User: What chemical problem does this site on the Rieske (2Fe-2S) protein from a Bdellovibrionales bacterium pose?

Advisor: It mixes acidic side chains, exposed backbone and small hydrophobic patches. A binder has to cover the greasy parts without stripping water from polar groups and leaving them unpaired. Every structure and binding change here is a computational prediction, not an observation.

User: The target, possibly one domain of the protein, is: MPNFVKVAELDELNENAGLMVELEGEQVAIFLVDGKPLAVQDKCPHRGAPLSEGQRTGTVVRCPWHAAKFDLVTGKVLNPPARRDLHCYKAETRADGVYLSLERDATSNESSS

The starting design, an 82-residue helical minibinder, is: MTEAEQFEQERWLRRQVENYRRRIAGFERQYRAAMRNRGSPEGREEAAKLRRILRRFRRHRRRLVRRYRELVRENAEIRRRR

Computed backbone of the complex, before any changes:
């Protein structure tokens, strides 16, 4: 059972900029997309650029240093120079804030059927 | 990045630096209000929360400012070579 931890107030999220939070020494970027929090590792797998500082268009973020793009829903790398997918984190908005699971998202966010 | 992407990134970073400045100012106002009530447990708890938020936002903004300045220097060199 995943343990969720409150990492931010709801008012800290906005539509355009990522929010970087630190949890247990890991840097996580949280983006608000159509009212849903999407969370991925903050460090670009190419050279460690902070993805929270990258321009977001829809569910795609562009790395601020070398323009690699990633799908925030799946974590998939979309183009060079990055060659590895992002680790994703489960994120929830609740009435009192934004929560992250301490476990990396090794499971789908989709409902089991 | 292409030169056009470098100039676009510069504009994006400038906007984010200003966005963070405004948000930090808002949290600073809330922090001062919480500190006026620090005689209560509720006021102290709120002040501690806001101190943590401000530390995070100020650190992030400093990183953005540093990168913005670096990119401005790079882009100025590109413009001079043109």
């Amino acid at each position: 059972m995943p343990n969720f931890v409150k990492v931010a107030e709801l008012d800290e999220l906005n539509e355009n900029a990522g929010l970087m939070v630190e949890l247990e020494g890991e840097q996580v970027a949280i983006f608000l997309v159509d009212g849903k929090p999407l969370a991925v590792q903050d460090k670009c797998p190419h050279r460690g650029a902070p993805l929270s500082e990258g321009q977001r268009t829809g569910t795609v973020v562009r790395c601020p240093w070398h323009a690699a793009k990633f799908d925030l829903v799946t974590g998939k790398v979309l183009n060079p120079p990055a060659r590895r997918d992002l680790h994703c984190y489960k994120a929830e908005t609740r009435a009192d804030g934004v929560y992250l699971s301490l476990e990396r998202d090794a499971t789908s966010n989709e409902s089991s059927s | 990045m292409t030169e056009a992407e470098q100039f676009e990134q510069e504009r994006w970073l400038r906007r984010q630096v200003e966005n963070y400045r405004r948000r930090i100012a808002g949290f600073e106002r809330q922090y001062r209000a919480a500190m006026r009530n620090r005689g209560s447990p509720e006021g102290r708890e709120e002040a501690a929360k806001l101190r943590r938020i401000l530390r995070r936002f100020r650190r992030h903004r400093r990183r953005l400012v540093r990168r913005y300045r670096e990119l401005v220097r790079e882009n100025a060199e590109i413009r001079r070579r043109r």

Round 1 edits the binder with Q9→S, R56→H and F57→R. What happens?

Advisor: On the binder's first helix, Q9 rests on target P64. On its second, R56 forms a salt bridge with target E12 and touches V21, while F57 lies against target L19. The predicted effect is negative. The variant cannot be placed reliably, and no single edit can be blamed. The starting design remains the parent sequence, the best so far and the one edited next.

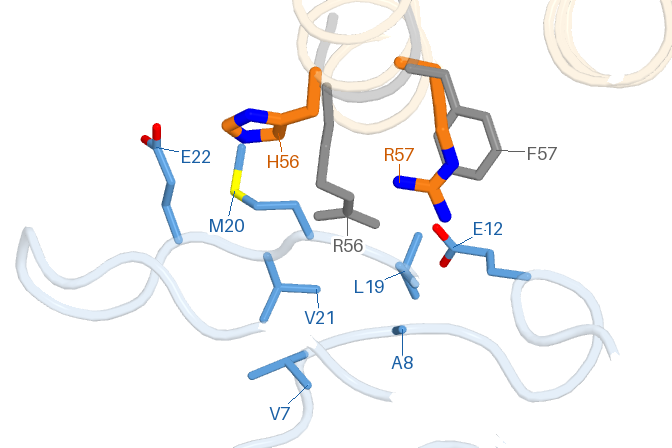
R56→H and F57→R on the earlier pose near target E12, L19 and V21, with old side chains gray, new ones orange and target residues blue. Throughout, dashed lines are the polar contacts of just the one model drawn; the text goes by what most predictions agree on, which may be fewer bonds.

User: Round 2 is I53→F. How does it fare?

Advisor: I53, on the second helix, leans on target E12. Phenylalanine comes out behind in the prediction and is dropped. Its pose is uncertain, though a rigid ring may be too bulky here.

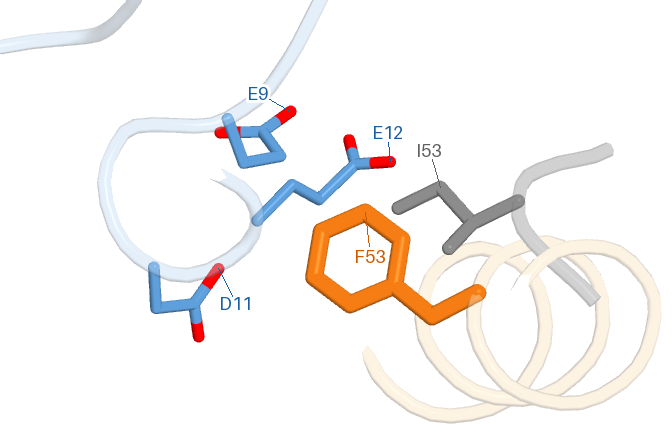
I53→F beside target E9, D11 and E12.

User: And M1→T in round 3?

Advisor: M1, in the binder's opening loop, touches target H66 and A67. The edit is predicted to be tolerated, but with no gain it is not kept. Threonine has no lasting contact, while binder E5 gains a salt bridge to target K69. The methionine seems dispensable.

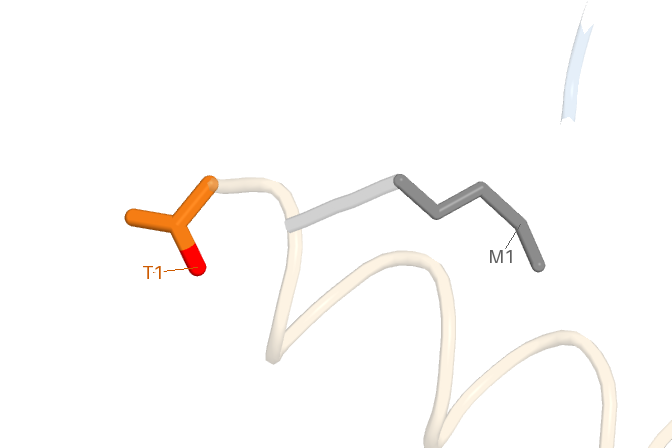
M1→T, with the old binder laid onto the new pose and no target residue near enough to draw.

User: What about W12→I in round 4?

Advisor: W12, on the first helix, covers target G54 and Q55. Replacing it is predicted to be damaging, so it stays. No dependable pose emerges. Glycine leaves backbone exposed, which a flat indole probably covers better than a small branched side chain.

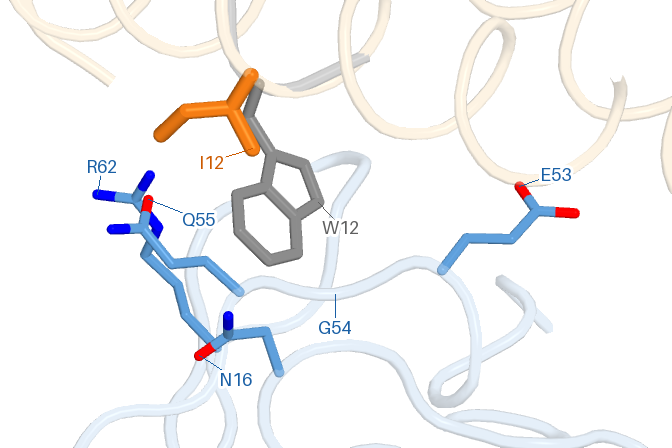
W12→I on the earlier pose near target E53, G54 and Q55.

User: Round 5 tries I53→L.

Advisor: This is again the isoleucine against target E12. Leucine comes out behind in the prediction, with an uncertain pose, and is discarded. The two are the same size, so bulk cannot be the whole story. Together with phenylalanine, this suggests that isoleucine's branching near the backbone matters.

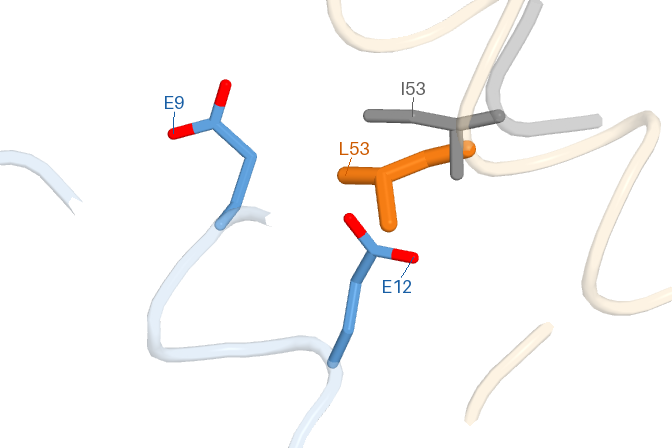
I53→L beside target E9 and E12.

User: What does R67→M do in round 6?

Advisor: R67, on the second helix, lies against target W65. The predicted effect is neutral, and the parent sequence stands. Methionine touches target P64 instead, so a long uncharged side chain can apparently substitute here.

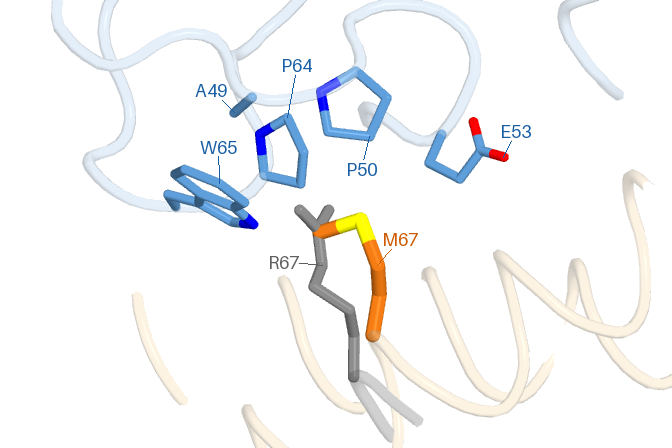
R67→M near target P50, P64 and W65.

User: Round 7 is R63→L.

Advisor: R63, a turn earlier on that helix, forms a salt bridge with target E53. Leucine comes out level in the prediction and is not adopted. The bridge may add little, but the variant's pose is too uncertain to be sure.

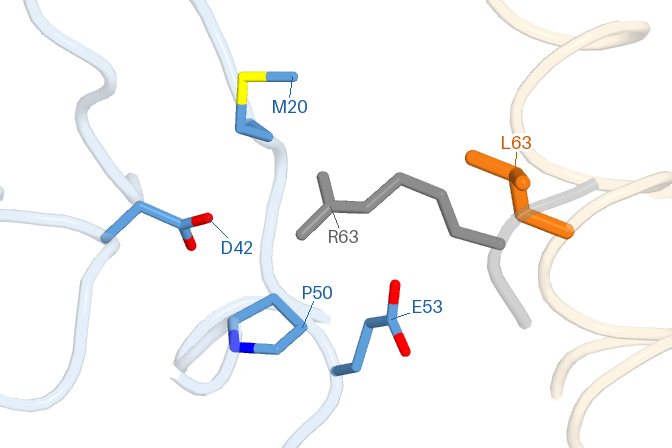
R63→L near target M20, P50 and E53.

User: How about Q9→F in round 8?

Advisor: Binder Q9 sits on target P64. This edit is predicted to be advantageous and enters the parent sequence. F9 touches both target Q55 and P64, and binder R67 gains a hydrogen bond to the P64 backbone. Aromatic rings stack well on proline, which probably suits this patch better than a polar amide.

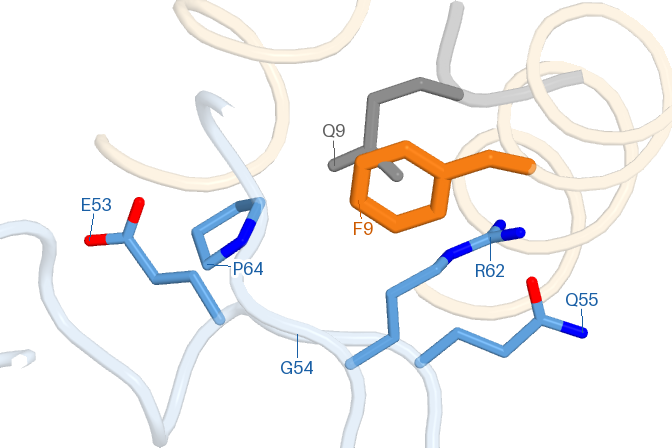
Q9→F near target Q55, R62 and P64.

User: Round 9 makes L64→Y.

Advisor: L64, on the second helix, rests on target E53. Tyrosine comes out ahead in the prediction and is carried forward. It keeps that contact and hydrogen-bonds to the backbone of target S52, while binder H60 gains a bond to the backbone of target M20. A broad ring with a polar tip plausibly suits this polar surface.

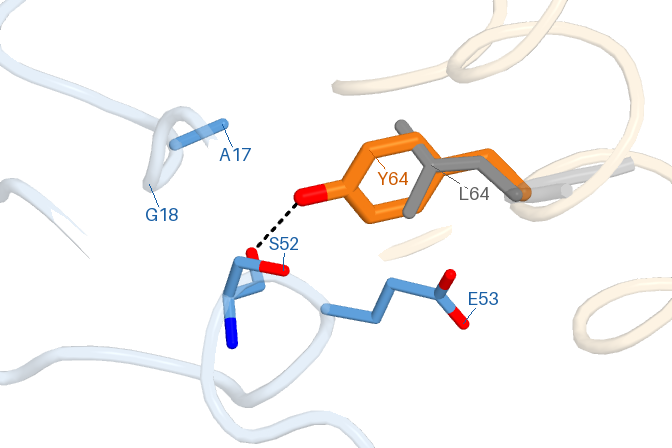
L64→Y near target G18, S52 and E53.

User: Round 10 combines A4→E, L13→N and N19→E. What is the result?

Advisor: All are on the first helix. A4 and L13 have no consistent target contact, and N19 grazes target N16. The predicted effect is positive, and all three are kept. E4 and N13 still hold nothing, and E19 only brushes target N14 and N16. Elsewhere, binder F9 reaches target R62 and binder W12 reaches target N16, while Y64 loses its hydrogen bond. The edited residues' contacts do not explain the gain, and none can be credited alone.

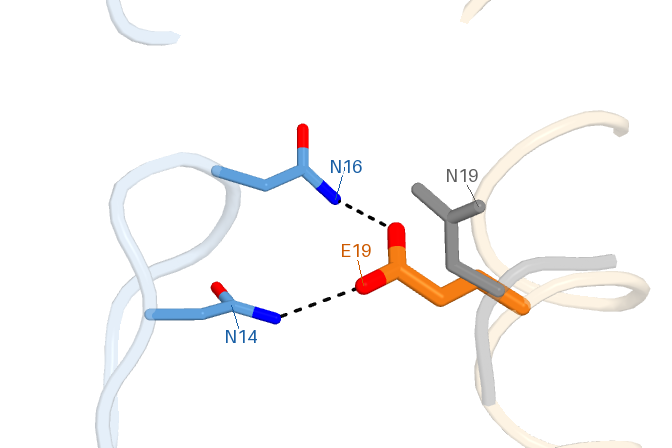
N19→E beside target N14 and N16.

User: And L50→R in round 11?

Advisor: L50, on the second helix, has no regular partner on the target. Arginine is predicted to be advantageous and joins the parent sequence. It forms a salt bridge with target D11, so the likely benefit is a long, positive side chain reaching an acid that leucine cannot pair with.

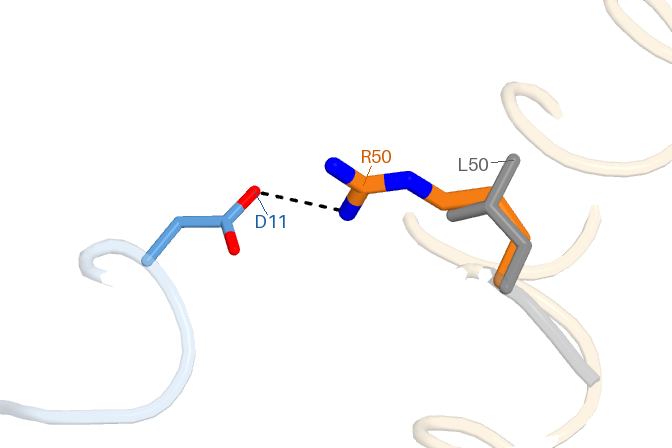
L50→R with target D11.

User: Round 12 is F57→V.

Advisor: Binder F57 now touches target E12 and L19. The predicted effect is about nil, and phenylalanine stays. Valine holds neither contact, which suggests that the ring contributes little overall.

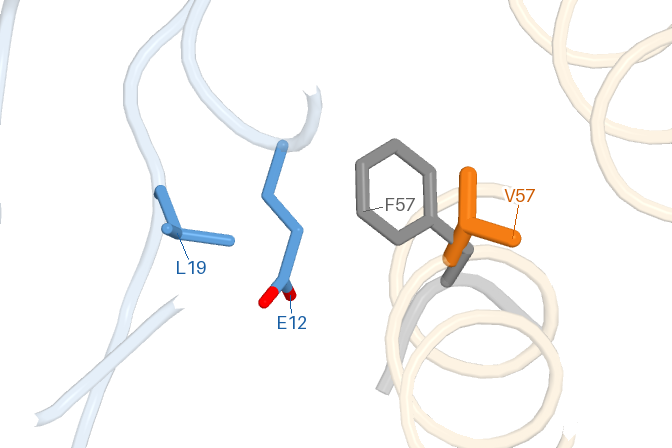
F57→V near target E12 and L19.

User: What do F27→K, H60→T and R67→K do in round 13?

Advisor: F27, on the first helix, touches target D11. H60 lies on target M20 and bonds to its backbone, and R67 bonds to the backbone of target P64 while touching W65. The set comes out far behind in the prediction and is dropped. K27 gains a salt bridge and a backbone hydrogen bond with target D11, K67 keeps only the P64 bond, and T60 loses its hold. Binder W12 also loses a hydrogen bond to the backbone of target E53. The lost histidine contacts may matter, but the edits cannot be separated.

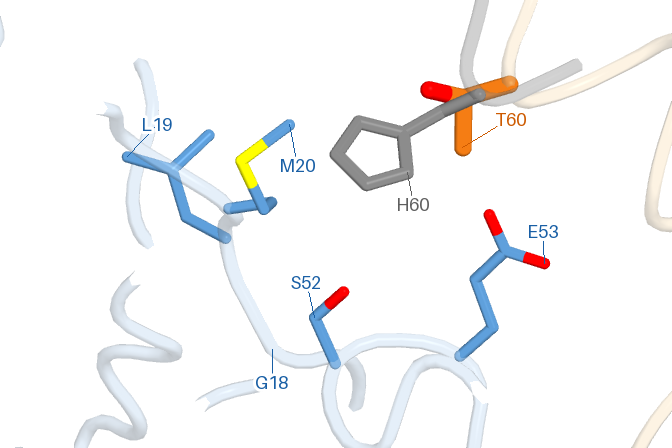
H60→T near target L19, M20 and E53.

User: Round 14 tries F9→Y.

Advisor: In the parent sequence, F9 sits against target R62, P64 and A67. The added hydroxyl is predicted to be severely damaging, so F9 remains. Y9 keeps R62 and P64 but trades A67 for Q55, and binder W12 and R56 lose hydrogen bonds to the target backbone. The hydroxyl may lack room or a partner, shifting the ring and the helix with it.

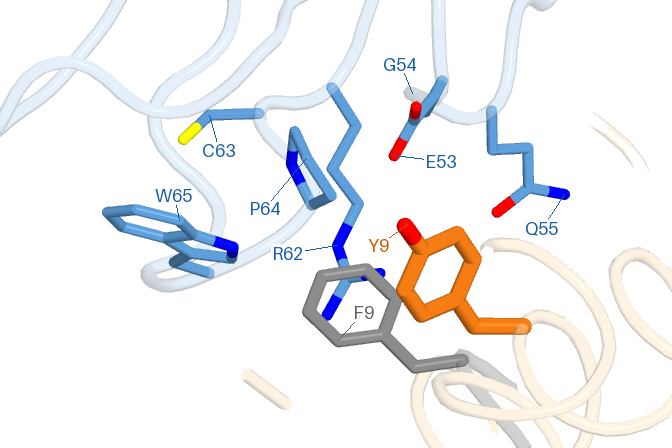
F9→Y near target Q55, R62 and P64.

User: What about Y64→L in round 15?

Advisor: Binder Y64 lies on target E53. Restoring leucine has a negative predicted effect, so tyrosine is retained. Leucine still touches E53, but binder W12 loses target N16 and A17. Since the S52 hydrogen bond is already absent from the parent sequence, tyrosine's advantage may lie more in its broad ring.

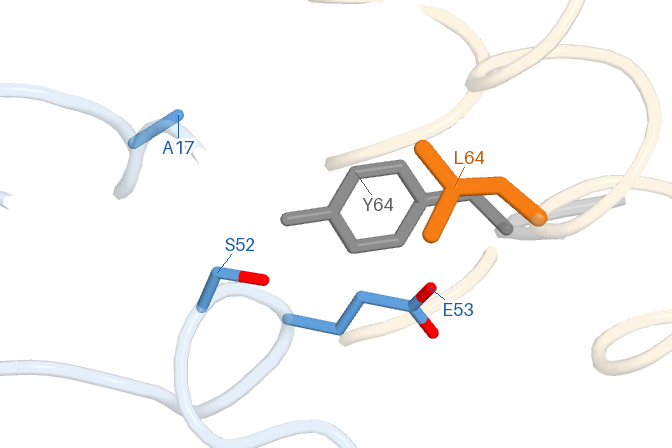
Y64→L near target A17, S52 and E53.

User: Round 16 is R56→V.

Advisor: Binder R56 pairs with target E12, bonds to the backbone of V7 and lies on L19. Valine comes out well behind in the prediction, by a large margin, and is not kept. It only skims target E12 and L19. Arginine's charge, reach and hydrogen bonding all go at once, which probably explains the loss.

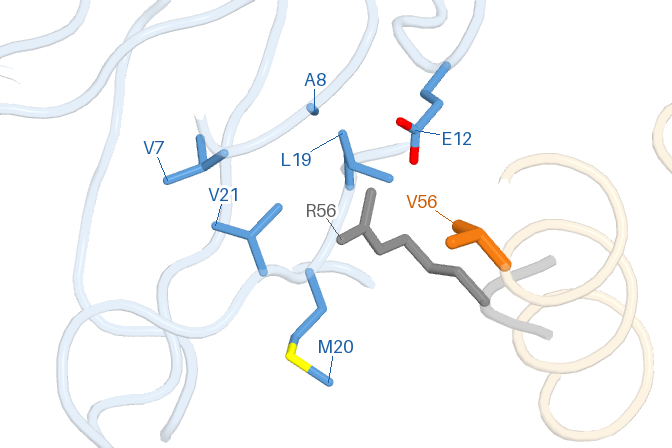
R56→V near target V7, E12 and L19.

User: Round 17 combines F9→Y, E28→R and H60→L.

Advisor: F9 touches target R62, P64 and A67, E28 on the first helix has no stable contact, and H60 holds target M20. The predicted effect is strongly negative, leaving the parent sequence unchanged. Y9 again swaps target A67 for Q55, R28 finds no partner, and L60 touches target E53 instead of M20. F9→Y alone has a large predicted cost, so this says little about the other two.

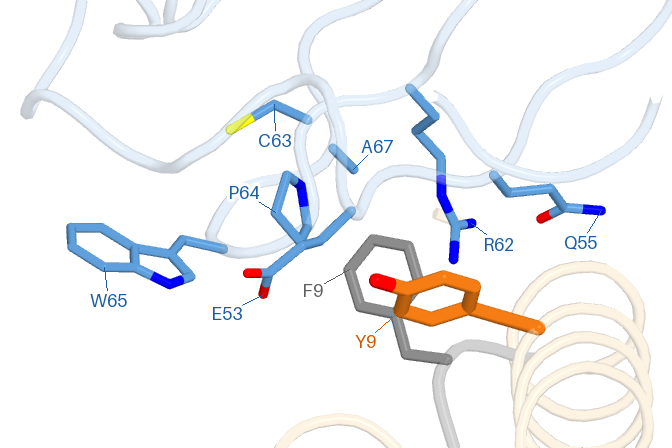
F9→Y near target Q55, P64 and A67.

User: And F57→W in round 18?

Advisor: F57 spans target E12 and L19. Tryptophan is predicted to be very damaging and is rejected. It keeps only E12, and distant contacts go too, including the salt bridge from binder E8 to target R62. Since valine is tolerated, the likely trouble is excess bulk displacing the binder.

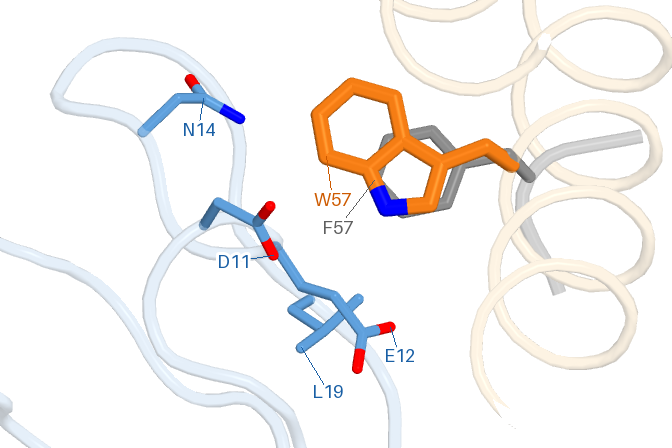
F57→W near target E12, N14 and L19.

User: Which design is best overall?

Advisor: The one from round 11, carrying A4→E, Q9→F, L13→N, N19→E, L50→R and L64→Y. It comes out far ahead of the start in the prediction, and its interface is modelled with confidence.

Its sequence is: MTEEEQFEFERWNRRQVEEYRRRIAGFERQYRAAMRNRGSPEGREEAAKRRRILRRFRRHRRRYVRRYRELVRENAEIRRRR

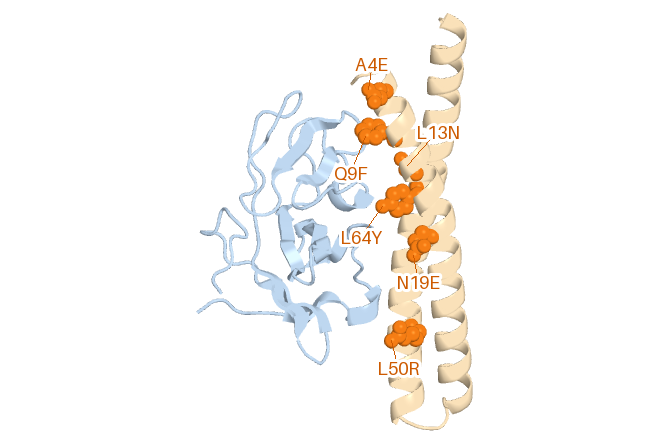
The final complex, with the target pale blue, the binder pale orange and side chains that differ from the start as orange spheres.

User: What does this target want from a binder?

Advisor: The predictions favor aromatic rings at three binder positions: phenylalanine at 9 against target R62, P64 and A67, tryptophan at 12 over target G54 and Q55, and tyrosine at 64 on target E53. At the acidic patch, they favor arginine at 56 for target E12 and the V7 backbone, arginine at 50 for target D11, and isoleucine at 53 against target E9 and E12.

Binder positions 1 and 67 look more forgiving, as does 63, with less certainty. H60 bonds to the backbone of target M20, but it is never edited alone, so its importance remains open, as do the separate roles of binder E4, N13 and E19.

The predictions argue against a hydroxyl on the ring at binder position 9, smaller aliphatic side chains at 12, 56 or 64, leucine or phenylalanine at 53, and tryptophan at 57, where a smaller residue is tolerated.